# Minibinder design against a DUF5666 domain

The binder covers a surface of the target built mostly from β-strands, where exposed nonpolar side chains lie among acidic and basic ones. The target is a DUF5666 domain-containing protein from the Terrabacteria group, and the sequence may represent just one domain of it. The binder is a helical minibinder of 90 residues that meets this surface mainly with its first helix. All structures and binding effects here are computed, not measured.

Target sequence: MLPAQASDRDAAPVGRMTVEGSDIICRGVVVARGPNLIVVLDTGETRIIIIISATTRFHGFRASWAALQANDRVVIVGQANGDGTVAAREVQVIGVSR

Starting binder: SFLSSEEFEKLEEYIEEFRQLLIFKHRKRLEKKGVDADKEEKKIEKKADKIIEKVKKKLEKGPLARKFMLMYRKESEPEEILEALGIPFN

The two are predicted to dock like this:
């Protein structure tokens, strides 16, 4: 499976990610989750794969990986992996569905 | 003019999300300074609550409430939103 930015959208839009030094900051909605990752859709319609690890910290409305749900609104800080994914250092859950 | 029920519910939702963004920005600033933000959690949340109380007071004026919602929806930075409301963020 190729990374999302290698899809048929090869003119892959630059999302609304920001770069602060070595940090990547992503804001958006969780649209999918797997065992060790989530897919975040930003307002620029870019799908960003976020890699979750045992060291990833969770703050805000959800305090753990296990509690995170689809449709949660998040802001994430992490590091680019070179394959188009982001290794999450922190996930701030800023909004949740009811 | 005053807000409809639907507008008021959305405003409250945006205020709580904005509170979380203030916390995120404060944590990030501390980490840039080498401060362990987890050890400062109470102070960070207390500061955010104080700012949110000032925001709520400003937003009792209807035009500012609509301006806040517009800026938040456009994903303006928290600093820009607070500046528009005349509230310092340090």
């Amino acid at each position: 499976m190729l990374p999302a930015q290698a899809s048929d959208r090869d003119a892959a839009p630059v999302g609304r990610m920001t770069v602060e030094g070595s940090d990547i900051i992503c804001r958006g909605v969780v649209v999918a989750r797997g065992p060790n990752l989530i897919v975040v859709l930003d307002t620029g319609e870019t799908r960003i794969i976020i890699i979750i690890s045992a060291t990833t910290r969770f703050h805000g409305f959800r305090a753990s990986w296990a509690a995170l749900q689809a449709n949660d609104r998040v802001v994430i800080v992490g590091q680019a992996n070179g394959d188009g994914t982001v290794a999450a250092r922190e996930v701030q859950v800023i909004g949740v569905s009811r | 003019s005053f807000l409809s029920s639907e507008e008021f519910e959305k405003l409250e939702e945006y205020i709580e999300e904005f509170r979380q963004l203030l916390i995120f920005k404060h944590r990030k600033r501390l980490e840039k300074k080498g401060v362990d933000a987890d050890k400062e959690e109470k102070k960070i949340e207390k500061k955010a609550d104080k700012i949110i109380e000032k925001v709520k007071k400003k937003l009792e004026k209807g035009p500012l409430a609509r301006k806040f919602m517009l800026m938040y929806r456009k994903e303006s930075e928290p600093e820009e939103i607070l500046e528009a409301l005349g509230i310092p963020f340090n």

Each mutant is made from the best design so far, the incumbent, and compared with it. Replacements always refer to binder residues.

Mutant 1. Scoring E17->S/F24->Q suggests much poorer binding to the target. Both positions are in helix 1. In the incumbent, E17 forms a salt bridge with target R73, and F24 rests on target I25, V75, V77 and Q92. The mutant has no reliable pose, so its contacts are unknown. Serine has no charge and glutamine is a poor cover for a nonpolar patch, so either could be responsible. The starting design stays.

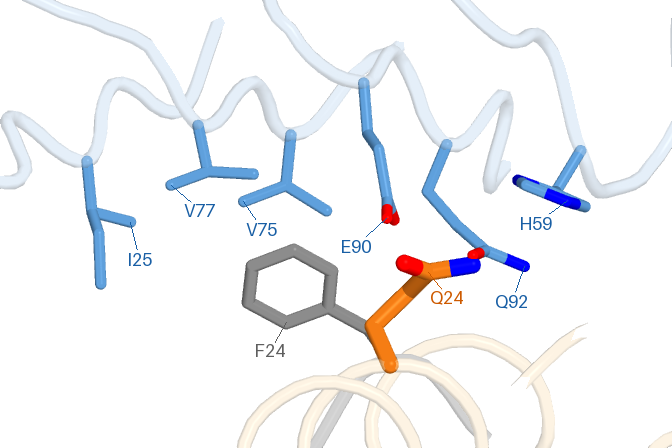
F24->Q, overlaid on the incumbent's pose near target I25, V75, V77 and Q92, with the old side chain gray, the new one orange and target residues blue. Here and below, any dashes link polar atoms that lie close in one sampled model; the discussion ignores those that don't recur across predictions.

Mutant 2. Versus the incumbent, E16->V/E17->D is predicted to bind worse. Valine keeps the contact that binder E16 makes with target F61. The shorter D17 still pairs with target R73, but lies against target I94 instead of R73 and G95. Further along the helix, binder K28 loses its contacts with target E20, I25 and V77, which may reflect a small shift of the helix. Neither replacement is kept.

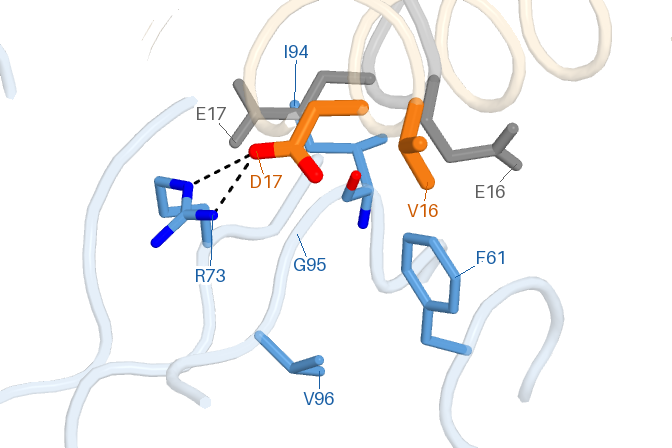
E16->V and E17->D beside target F61, R73, I94 and G95.

Mutant 3. Modeling suggests that, upon Q20->G/Y72->F, the binder loses a great deal of affinity. Binder Q20 lies against target F61 and I94 and hydrogen-bonds to target Q92, whereas glycine offers only a backbone bond to Q92 and tends to weaken helices. In helix 3, phenylalanine lacks the hydroxyl of Y72, and the hydrogen bond to target R27 disappears. Both losses may count, and the incumbent stands.

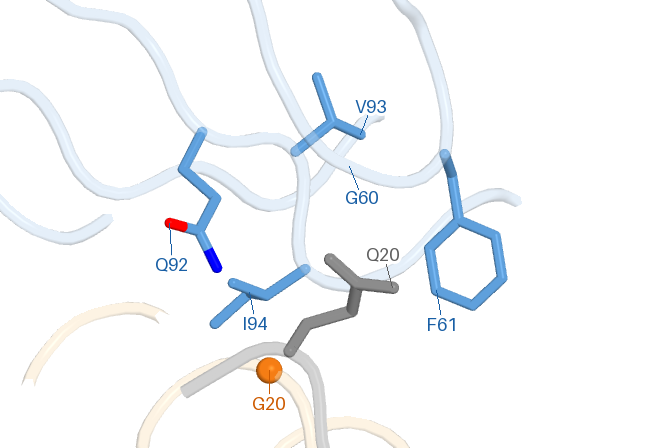
Q20->G beside target F61, Q92 and I94.

Mutant 4. With E31->R/D38->E installed, the design is expected to be a superior binder. Position 31 of helix 1 sits between opposite charges, target E90 and R57. Glutamate there is close to the like-charged E90, while arginine forms a salt bridge with E90 but comes near R57. In helix 2, E38 keeps the salt bridge to target R57 and drops a hydrogen bond to target H59. Binder R27 also trades its hydrogen bond to H59 for one to target Q92, and binder L21 reaches target V75. The source of the gain is not isolated, and both replacements are carried forward.

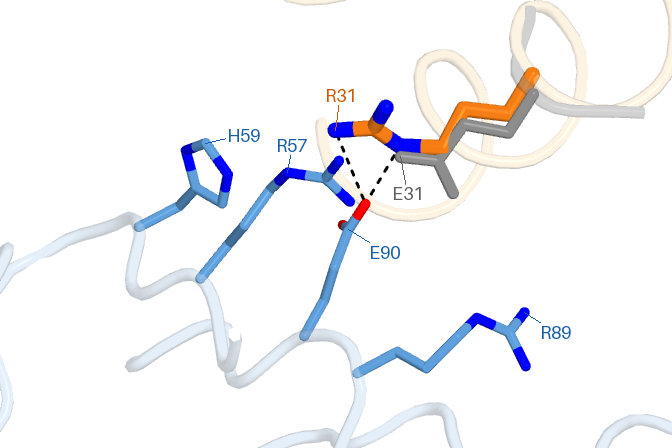
E31->R beside target R57, H59, R89 and E90.

Mutant 5. Carrying R31->Y/E41->L, the modeled complex appears less stable than the incumbent's. Tyrosine gives up the salt bridge to target E90 and only grazes target R89, so an uncharged ring seems a poor match for this charged spot. Binder E41, in helix 2, only brushes target H59, and leucine there makes no lasting contact. The incumbent remains mutant 4.

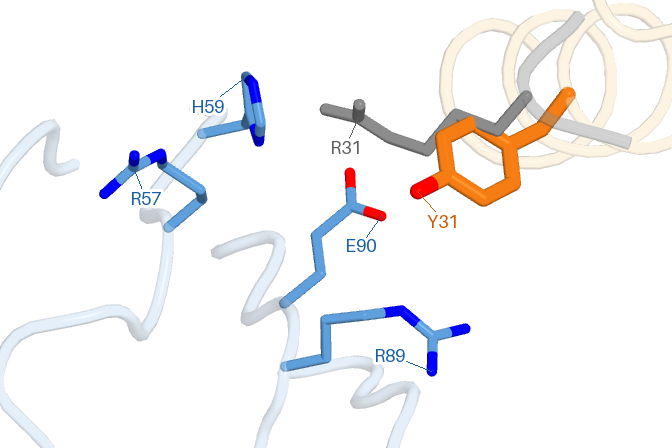
R31->Y beside target R57, R89 and E90.

Mutant 6. For Q20->E/K28->Y, the computed verdict is stabilizing for binding. Glutamate at binder position 20 makes the same contacts as glutamine, with target F61, I94 and Q92. At position 28, lysine has a salt bridge to target E20 and touches target I25. Tyrosine instead spreads over target E20, D23, I25 and V77 and hydrogen-bonds to D23, while binder K32 gains a salt bridge to D23. A ring with a polar tip plausibly suits this border between nonpolar and acidic residues. Mutant 6 becomes the incumbent.

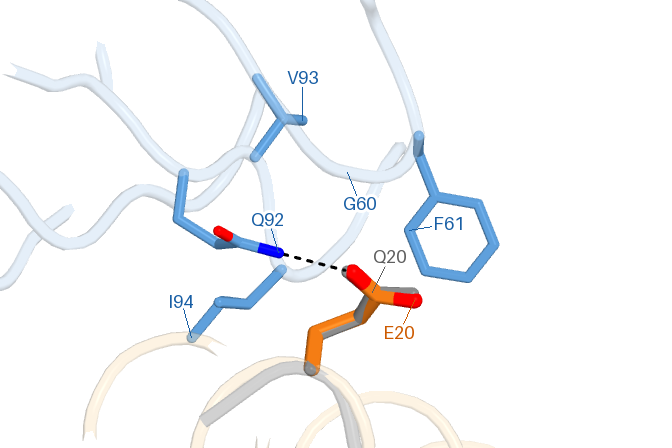
Q20->E beside target F61, Q92 and I94.

Mutant 7. Scoring E17->W/E20->F/L21->W/Y28->K suggests far poorer binding. No dependable pose emerges. The incumbent uses these positions to pair with target R73, hydrogen-bond to target Q92 and D23, and cover target V75. Three large aromatics close together may crowd the helix off the strands, and the tyrosine ring is gone too, but the effects cannot be separated. None of the replacements is kept.

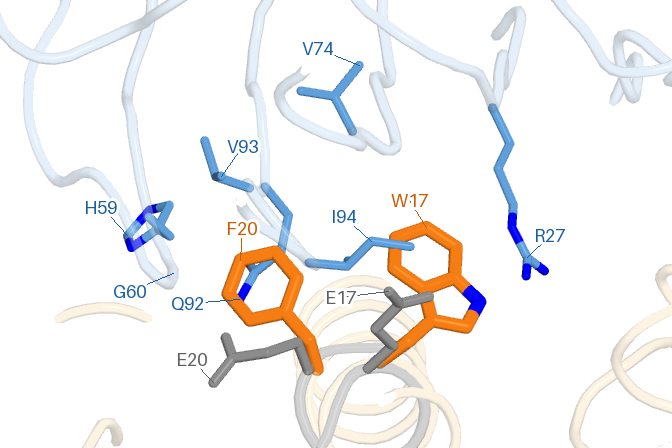
E17->W and E20->F, overlaid on the incumbent's pose near target Q92, V93 and I94.

Mutant 8. Versus the incumbent, R31->E/D49->E is predicted to bind about equally well. Binder position 31 swaps partners, now pairing with target R57 and sitting near the like-charged E90. Either charge thus brings an attraction and a repulsion, which probably explains the tie and argues against crediting arginine alone in mutant 4. Position 49, in helix 2, has no steady contact with the target in either form. Mutant 6 stays.

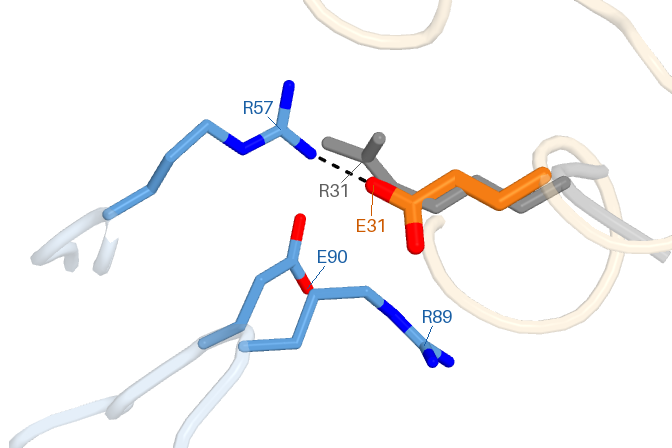
R31->E beside target R57, R89 and E90.

Mutant 9. Modeling suggests that F24->L/R27->S costs the binder much of its affinity. Leucine keeps target V75 and Q92 but no longer reaches target I25, I76 or V77. Binder R27 lies on target H59, pairs with target E90 and hydrogen-bonds to target Q92, and the short serine does none of this. Both replacements thin the middle of the interface, the likely cause of the drop, and both are discarded.

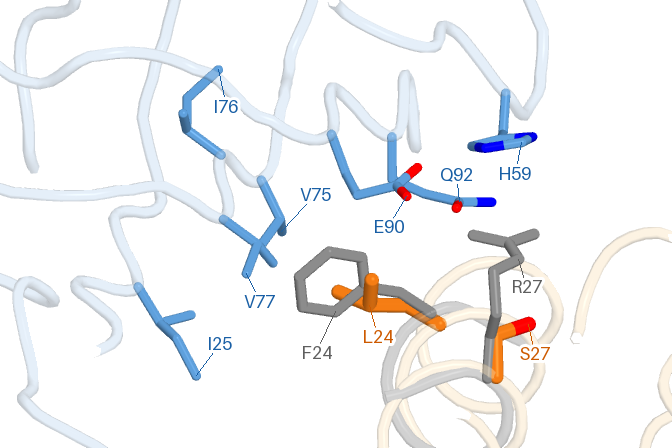
F24->L and R27->S beside target I25, H59, V75, V77, E90 and Q92.

Mutant 10. With F2->N/R31->E/K33->R/E75->G installed, the design is expected to bind more tightly. Positions 2 and 33 make no steady target contact before or after, and position 31 repeats the swap seen in mutant 8. In the loop after helix 3, glycine gives up the salt bridge from E75 to target R27 and only skims target R27 and T43. Elsewhere, binder E16 gains contact with target F61, binder L21 with target R27, and binder K25 pairs with target E20, although binder E38 loses its salt bridge. Glycine may let the loop settle differently, but the contacts do not clearly explain the gain. All four replacements are carried forward.

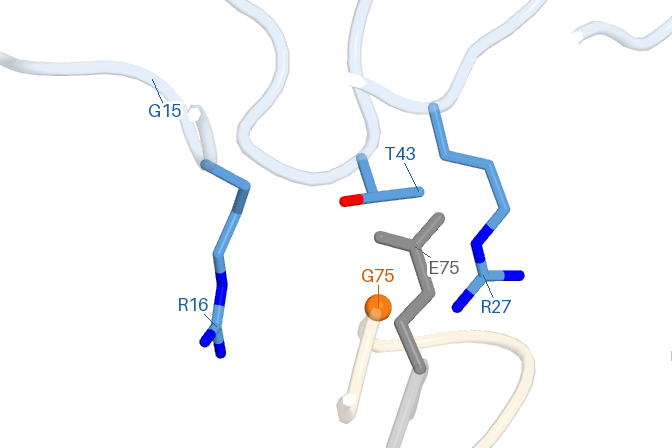
E75->G beside target R16, R27 and T43.

Mutant 11. Carrying E20->Q/S76->T, the modeled complex appears about as stable as the incumbent's. Glutamine again matches glutamate against target F61, I94 and Q92. Charge therefore seems unimportant here, which points to the tyrosine as the likelier source of the gain in mutant 6. In the loop, threonine loses the backbone hydrogen bond from S76 to target R27 at no apparent cost. Mutant 10 remains the incumbent.

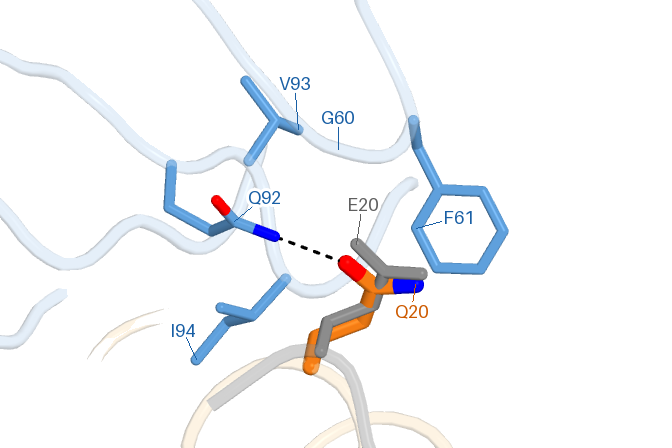
E20->Q beside target F61, Q92 and I94.

Mutant 12. For R27->K/Y28->I, the computed verdict is strongly destabilizing for binding. Lysine keeps the charge of binder R27 but loses the salt bridge to target E90 and makes only slight contact with target H59 and Q92. Arginine's longer reach and broad guanidinium group may be what this site needs. Isoleucine touches target V77 but gives up target I25 and the hydrogen bond to target D23. Neither is kept.

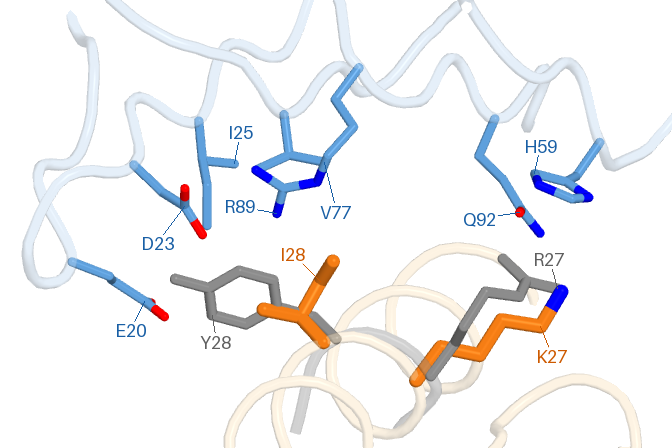
R27->K and Y28->I beside target D23, I25, H59, V77 and Q92.

Mutant 13. Scoring E16->D/F24->L suggests poorer binding. The shorter aspartate leaves target F61 and just brushes target I94. Leucine holds target V75, V77 and Q92 but misses target I25 and E90, which the phenylalanine ring reaches. The drop is milder than in mutant 9, hinting that losing binder R27 matters there, although the incumbents differ. Mutant 10 stands.

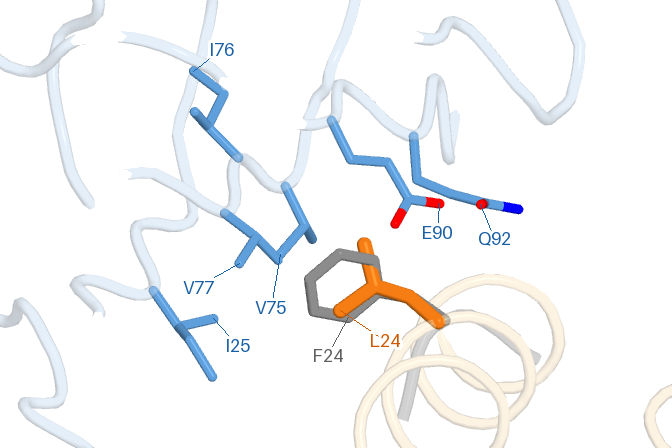
F24->L beside target I25, V75, V77, E90 and Q92.

Mutant 14. Versus the incumbent, E20->I/S76->Q is predicted to bind far worse. Isoleucine still lies against target F61 and I94, but its side chain cannot hydrogen-bond to target Q92. Glutamine at binder position 76 loses the backbone bond to target R27, and binder Y72 loses a hydrogen bond to that arginine too. Since mutant 11 tolerates losing the bond from position 76, position 20 is the stronger suspect, though it is not isolated. The incumbent is unchanged.

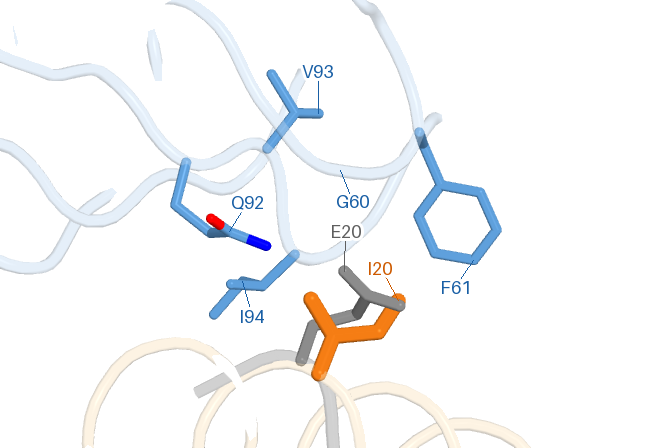
E20->I beside target F61, Q92 and I94.

Mutant 15. Modeling suggests that, upon R27->K/Y28->Q/Y72->F/S76->T, the binder loses affinity sharply. It cannot be placed on the target with confidence. The replacements remove the arginine that engages target E90 and Q92, the ring over target I25 and V77, and the Y72 hydroxyl near target R27. Threonine is tolerated in mutant 11, so the other three are the more probable causes. All are dropped.

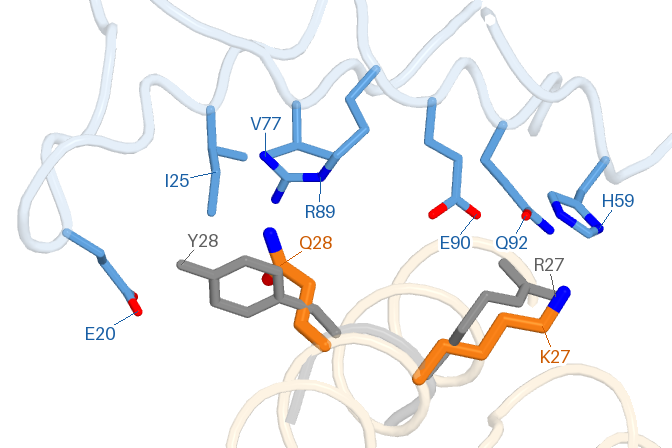
R27->K and Y28->Q, overlaid on the incumbent's pose near target I25, H59, V77, E90 and Q92.

Mutant 16. With Y28->N/E31->D installed, the design is expected to be an inferior binder. Aspartate behaves like glutamate, pairing with target R57 while near target E90. Asparagine makes only glancing contact with target E20, D23, I25 and R89, without the tyrosine's packing or its hydrogen bond. That loss probably outweighs a new salt bridge from binder K32 to target E20, and neither replacement is kept.

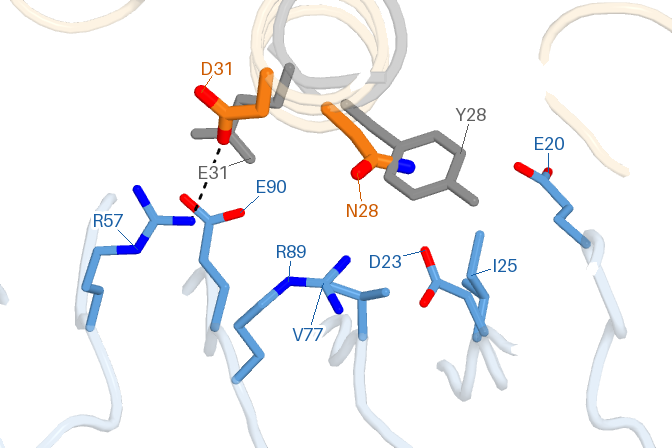
Y28->N and E31->D beside target D23, I25, R57, V77 and E90.

The best design overall is mutant 10, which has a confidently modeled interface and is predicted to bind far better than the start. Its net replacements are F2->N/Q20->E/K28->Y/K33->R/D38->E/E75->G, with position 31 back at glutamate.

Final binder: SNLSSEEFEKLEEYIEEFRELLIFKHRYRLEKRGVDAEKEEKKIEKKADKIIEKVKKKLEKGPLARKFMLMYRKGSEPEEILEALGIPFN

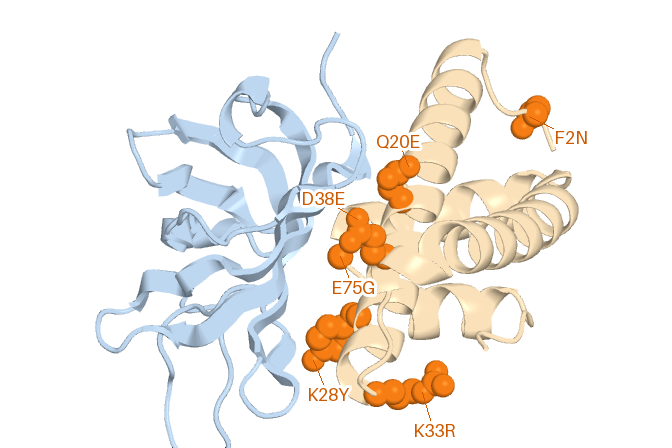
The whole final complex, with the target pale blue, the binder pale orange and side chains that differ from the start as orange spheres.

The predictions favor a helix that lays two aromatic rings on the target's nonpolar strand surface: binder F24 over target I25, V75 and V77, and binder Y28 at the edge, bonded to target D23. Between them, binder position 27 favors arginine, which engages target H59, E90 and Q92. Binder position 20 does best with glutamate or glutamine, able both to lie on target F61 and I94 and to hydrogen-bond to Q92. Binder E17 pairs with target R73, binder Y72 holds target R27, and binder position 31 accepts either charge. Because replacements always come in groups, these preferences are inferences. The predictions disfavor smaller side chains at binder positions 24, 27 and 28, lysine in place of the arginine, glycine or a nonpolar residue at 20, and bulky aromatics clustered at 17, 20 and 21.